# Tuning a nanobody against a glyoxalase superfamily protein

The target is a glyoxalase/bleomycin resistance protein/dioxygenase superfamily protein: MTIRRVVPDIRCDDLDGSRRFYGLLGFVEVMNLGWVTTLASPSNPTAQLTLMGEDATAAVHPDMSIEVDDVDAVYATVVAAGAEIVHPLQDEEWGVRRFFVRDPNGQVVNVVGHL

The starting nanobody: QVQLQESGGGLVQAGGSLRLSCAASERISDLYAVGWFRQGPGKEREFAAAIIIRVGFTYYADSVKGRFTISRDNDKNTVYLQMNSLKPDDTAVYYCAAQRKVSLWVQIEAYDYDYWGQGTQVTVSS

This is the structural model for those sequences.
Amino acid sequence: MTIRRVVPDIRCDDLDGSRRFYGLLGFVEVMNLGWVTTLASPSNPTAQLTLMGEDATAAVHPDMSIEVDDVDAVYATVVAAGAEIVHPLQDEEWGVRRFFVRDPNGQVVNVVGHL
Amino acid sequence: QVQLQESGGGLVQAGGSLRLSCAASERISDLYAVGWFRQGPGKEREFAAAIIIRVGFTYYADSVKGRFTISRDNDKNTVYLQMNSLKPDDTAVYYCAAQRKVSLWVQIEAYDYDYWGQGTQVTVSS
């Protein structure tokens, strides 16, 4: 099992305003699916973050995404450990398989893989 | 499904320049990303450069930053890698890679790409 990347997820009421703000810090848009936009640093492209508006498919928004090579194996591990699942393991129509789990501090982690 | 063909490799003296081409079997405007990876003798395949096609965002490994430039020509259905100030350490087989599906995040690892060309050899003599 390999963690591929960790990306902060930022809840935004104003996606355009947030995009402009992070632009001041040197980020540029690299992906936009409407409700979710990914910004990355041109000088260090692994420095990236996700701006998130309303996700109609989830009751909570995540604080960070952890992309893994085997989402199902991670799911089985955290369930066996008694962790709180706050979004069910499922495929999403934009091409990912994910679940959300709450950490001991109340943070919501989006555990995700691309299909 | 997506067929990729590299060309432009060869032997070049240190300090020289070379331009690689990657021709795609379908329109590159239908692809999410196209990248270049390389594999030196006895080494693992490593990321060199990529472009996110729709937005034109380009990104590079630190080892080639400032010396290599990735670009595209949609009319010719081709992605290019311009390699300047070549060093013996740049000797490798260079592979074109592509991803059709939109990814949430920037892709710098070989496992992020589903389609691969056969590679073209670049040899930089001292």

The site is a face of strands bordered by loops. The binder's CDR3 lies across the strands, with Trp105 reaching from target Arg5 to His114, while CDR2 covers target Val28, Val30, Pro42 and Pro45.

Every structure and binding verdict here comes from computation, not experiment. Numbering is sequential along each chain, and residues are the binder's unless marked as the target's. Each trial modifies the template, meaning the best design so far.

## Trial 1

Let's talk about Val55→Leu in CDR2, where valine grazes target Glu29 and Val30. It doesn't appreciably change predicted binding, so the template stays. The longer leucine rests against target Val30, but that hydrophobic contact apparently adds little here.

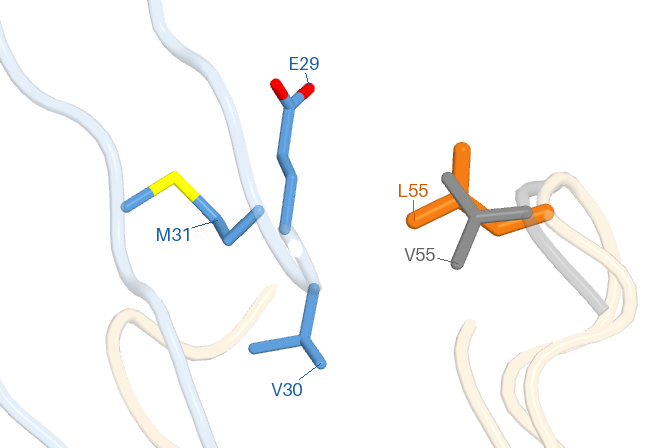
Val55→Leu beside target Glu29, Val30 and Met31, with the old side chain gray, the new one orange and target residues blue. Throughout, dashed lines are the polar contacts of just the one model drawn; the text counts only contacts that most of the models share.

## Trial 2

Tyr111→Asn replaces a CDR3 ring lying against target Arg4. The variant's predicted affinity is about the same, and the template stands. Asparagine only brushes that arginine, but Glu109 and Asp112 form salt bridges to it, perhaps compensating, though Asp112 lets go of target Arg5.

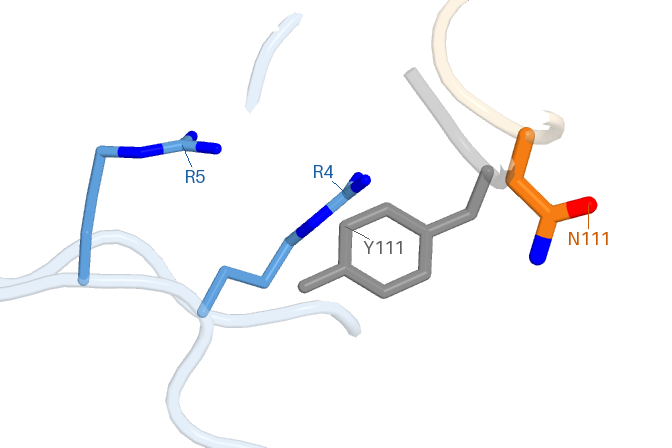
Tyr111→Asn near target Arg4 and Arg5.

## Trial 3

Ala33→Ser changes a CDR1 residue with no lasting contact, and Ile52→Leu a CDR2 residue touching target Val30. The pair boosts predicted affinity and becomes the template. Both positions keep their roles, but Tyr59 gains a hydrogen bond to the target's Ser41 backbone and meets its Pro42 and Ser43. CDR2 may sit better, though neither swap can be singled out.

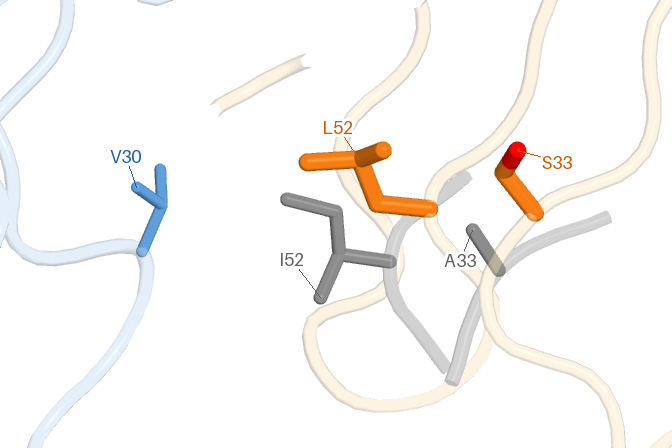
Ile52→Leu and Ala33→Ser, with target Val30.

## Trial 4

Gln99→Arg and Arg100→Lys alter CDR3 residues that make no steady contact. With them, the modelled hold is essentially unchanged, and neither is kept. Arg99 just reaches target His114 and Lys100 stays clear, so both are probably too peripheral to matter much.

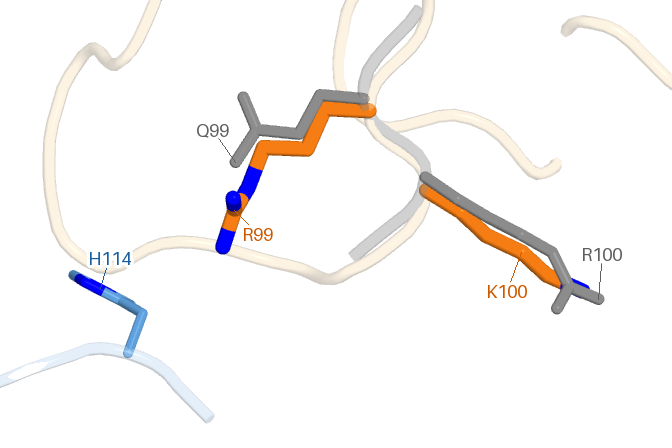
Gln99→Arg and Arg100→Lys, with target His114.

## Trial 5

Leu52→Phe and Phe57→Tyr change residues covering target Val30 and, for Phe57, Val28. Glu109→Asp shortens a side chain skimming target Arg5. For this binder, the trio greatly hinders predicted binding and is dropped. Both rings still meet the valine patch, but Asp109 loses touch and Tyr59 gives up target Ser41, Pro42 and Ser43. Extra bulk may displace CDR2.

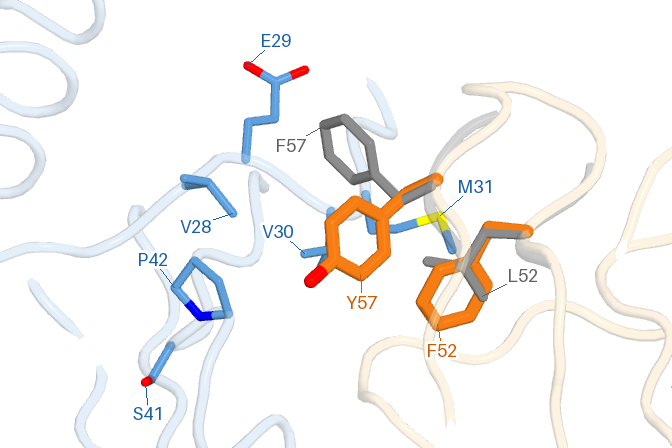
Phe57→Tyr and Leu52→Phe near target Val28, Val30 and Pro42, with the old binder overlaid on the new pose.

## Trial 6

Now take Trp105→Gln with Asp112→Glu. The tryptophan spans target Arg5, Val7, Glu67, Val112 and His114, among others, and hydrogen-bonds to target Thr50. The aspartate pairs with target Arg5. The swaps badly hurt predicted binding and are discarded. No reliable pose emerges. Putting a polar amide at such an enclosed position is the likelier cause, but it isn't tested alone.

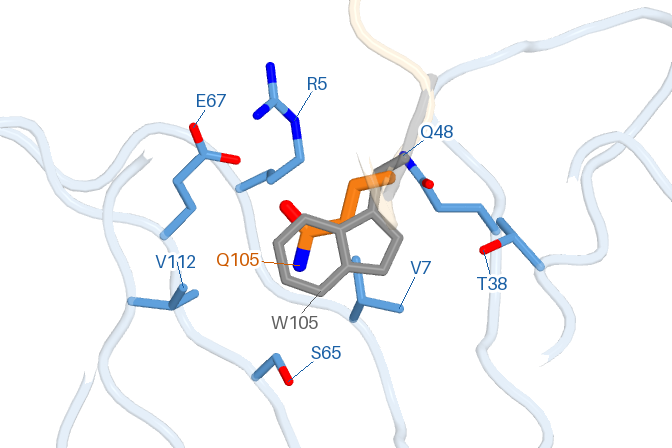
Trp105→Gln among target Arg5, Val7, Thr38, Gln48 and Val112.

## Trial 7

Tyr59→Ile removes a ring on the target's Ser41–Pro45 loop, and Lys101→Pro a residue touching target Leu115. Both old residues hydrogen-bond to target backbone. Predicted affinity seems about equal to the template's, so the template stays. Both bonds vanish, but Ile59 keeps target Pro45 and Phe57 picks up target Pro42 and Pro45, plausibly offsetting the loss.

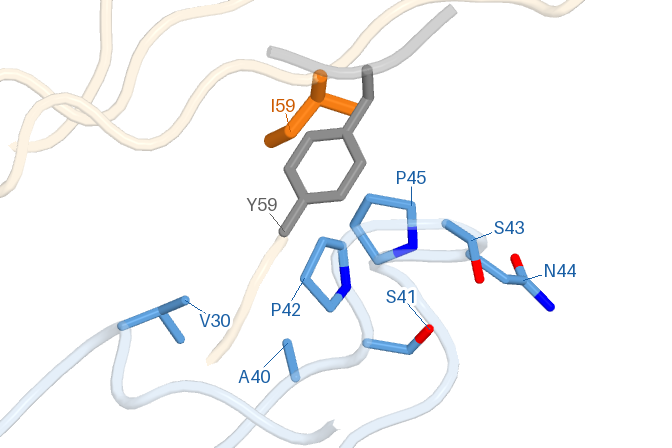
Tyr59→Ile along the target's Ala40–Pro45 stretch.

## Trial 8

Ser103→Ile replaces a hydrogen-bond partner of target His114, and Tyr111→Trp a residue that lies on target Arg4 and bonds to its backbone. The combination compromises predicted affinity and is not kept. The larger side chains touch the same partners without those bonds, and Trp105 loses target Thr38 and Thr50. Added bulk may unseat CDR3.

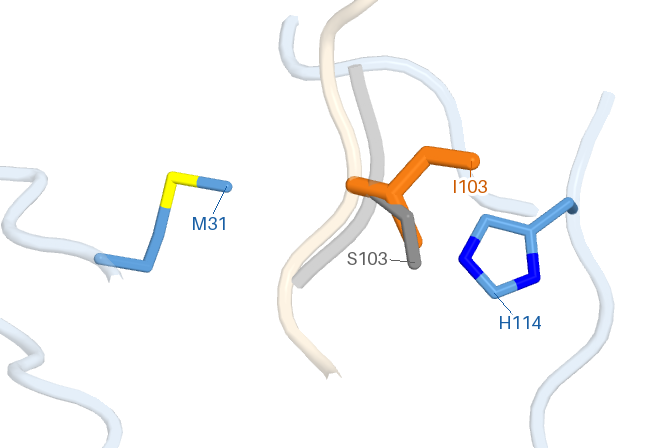
Ser103→Ile near target Met31 and His114.

## Trial 9

Gln107→Gly strips a CDR3 side chain that touches target Arg5 and hydrogen-bonds to target Glu67 and His114. With it, the predicted hold tightens, giving a new template. Glycine only grazes the arginine, while Phe57 gains target Pro42 and Ile108 gains target Thr46. The contacts don't clearly explain the improvement; glycine may relieve crowding or backbone strain.

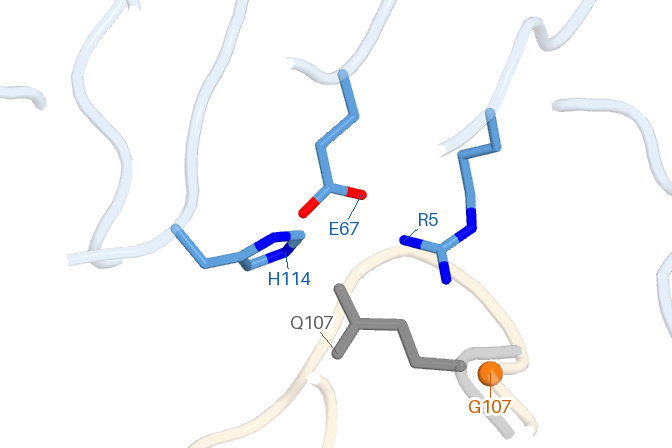
Gln107→Gly near target Arg5, Glu67 and His114.

## Trial 10

Val55→Leu is paired with Val102→Pro. Val55 lightly touches target Val30, and Val102 target Leu33 and His114. For this binder, the pair is roughly neutral for predicted binding and is set aside. Leu55 settles onto target Val30 while Pro102 loses contact, so small effects may cancel.

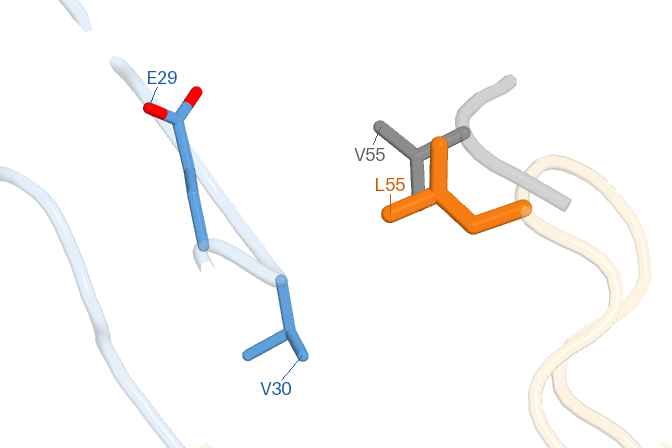
Val55→Leu beside target Glu29 and Val30.

## Trial 11

Consider Phe57→Tyr, Trp105→Leu and Gly107→Trp. Phe57 covers the target's valines and loop prolines, Trp105 spans the central strands, and Gly107 skirts target Arg5. Together they severely hurt predicted binding, and the template stays. The complex can't be modelled with confidence. Tryptophan may not fit where glycine helped, and Tyr57 also featured in trial 5, but no swap is isolated.

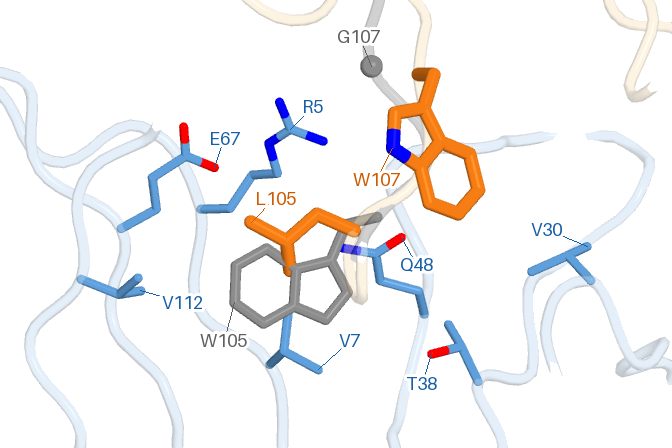
Trp105→Leu and Gly107→Trp near target Arg5, Val7, Glu67 and Val112.

## Trial 12

Val55→Leu now joins Gln99→Arg. Valine grazes target Val30, and glutamine has no lasting contact. This variant's predicted affinity is higher, and it becomes the template. Leu55 lies against target Val30, while Arg99 brushes target His114 and Leu115. Both appeared in neutral trials, so small gains may be adding up.

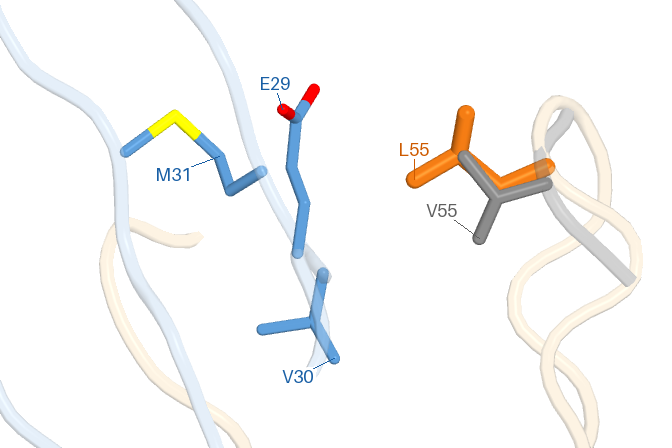
Val55→Leu near target Glu29, Val30 and Met31.

## Trial 13

Arg99→His alters that light contact with target His114 and Leu115, while Asp112→Gln neutralizes a salt-bridge partner of target Arg5. The pair lowers predicted affinity and is dropped. His99 loses contact, and Gln112 makes only a hydrogen bond. Glu109 takes over the salt bridge, so lost charge pairing is at best a partial explanation.

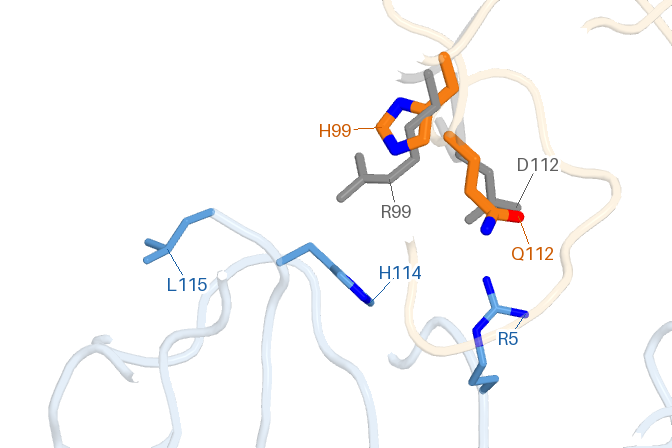
Asp112→Gln and Arg99→His, with target Arg5, His114 and Leu115.

## Trial 14

Asp30→Ser changes a noncontacting CDR1 residue, Trp105→Leu shrinks the side chain spanning the strands, and Ile108→Phe enlarges one touching target Thr46. With all three, the modelled hold tightens, and they enter the template.

Ser30 stays clear. Leu105 nestles against target Arg5, Val6, Val7 and Ser65, and its backbone bonds to target His114. Phe108 meets target Pro45, and Tyr32 bonds to the target's Val30 backbone. A smaller hydrophobe may let CDR3 reseat, though the credit can't be divided.

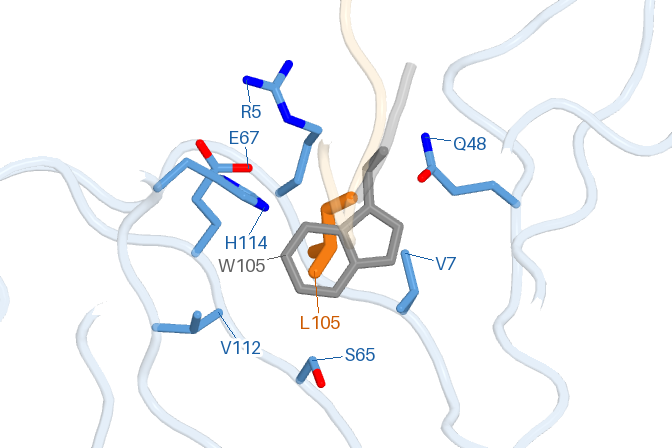
Trp105→Leu among target Arg5, Val7, Ser65 and His114.

## Trial 15

Tyr32→Leu removes the CDR1 side chain bonded to the target's Val30 backbone. For this binder, it greatly hinders predicted binding, so tyrosine stays. Leucine touches target Met31 but has no hydroxyl to offer, and Leu104 loses target Thr50 and Met52. Tyr32 probably helps position CDR3 as well.

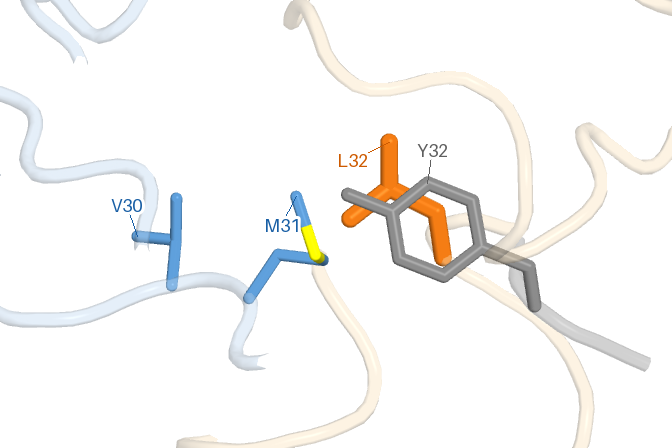
Tyr32→Leu beside target Val30 and Met31.

## Trial 16

Next come Arg99→His, Leu104→Met and Tyr111→Asp. Arg99 brushes target His114 and Leu115, Leu104 sits among target Val36, Thr50, Met52, Trp94 and His114, and Tyr111 lies on target Arg4. The set sharply hurts predicted binding and is discarded. His99 and Asp111 make little or no contact. Met104 shifts toward target Met31 and Trp35, and the backbone bonds from positions 104 and 105 to target His114 disappear. Leucine's branched shape may suit this pocket better.

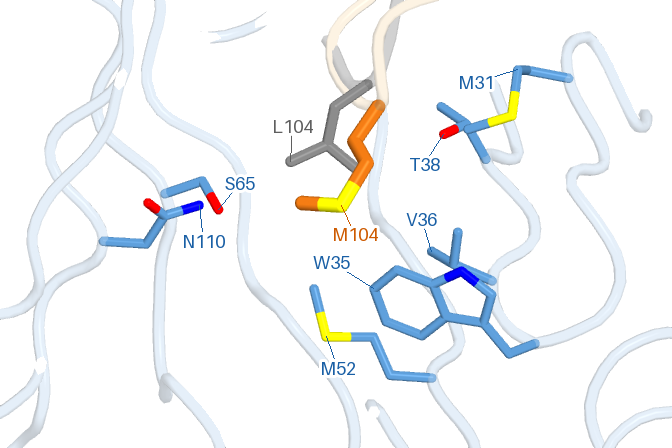
Leu104→Met near target Met31, Trp35, Val36 and Met52.

## Trial 17

Tyr32→His, Phe57→Trp and Phe108→Gly change, respectively, the bond to target Val30, the ring over target Val28, Val30 and Pro42, and the contact with target Pro45. Predicted affinity is far lower, and the template stays. No trustworthy pose is found, perhaps because several supports are disturbed at once.

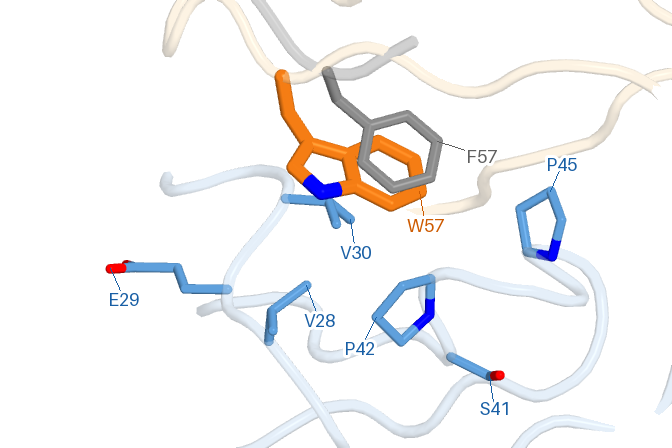
Phe57→Trp near target Val28, Val30, Pro42 and Pro45.

## What the target wants

The best design comes from trial 14 and is predicted to bind far better than the start, with a confidently modelled interface. It carries Asp30→Ser, Ala33→Ser, Ile52→Leu, Val55→Leu, Gln99→Arg, Trp105→Leu, Gln107→Gly and Ile108→Phe.

Its sequence: QVQLQESGGGLVQAGGSLRLSCAASERISSLYSVGWFRQGPGKEREFAAAILIRLGFTYYADSVKGRFTISRDNDKNTVYLQMNSLKPDDTAVYYCAARRKVSLLVGFEAYDYDYWGQGTQVTVSS

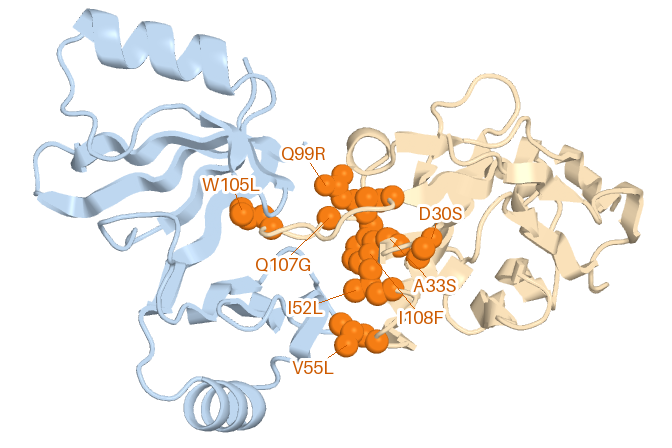
The final complex, with the target pale blue, the binder pale orange and changed side chains as orange spheres.

The predictions favor a hydrophobic CDR3 tip on the target's strands: leucine at 104, leucine or tryptophan at 105, and glycine at 107. Backbone hydrogen bonds from positions 104 to 106 reach target Thr38, Gln48 and His114. Around that core, they favor Leu52, Leu55 and Phe57 over target Val30, with Tyr32 bonding to its backbone. Phe108 covers target Pro45, and Asp112 pairs with target Arg5. Positions 59 and 111 tolerate some change.

The clearest thing to avoid is replacing Tyr32. On the weaker evidence of combined swaps, the predictions also disfavor glutamine at 105, methionine at 104, larger rings at 57, bulk at 52, 103 or 107, histidine at 99 and a neutral residue at 112.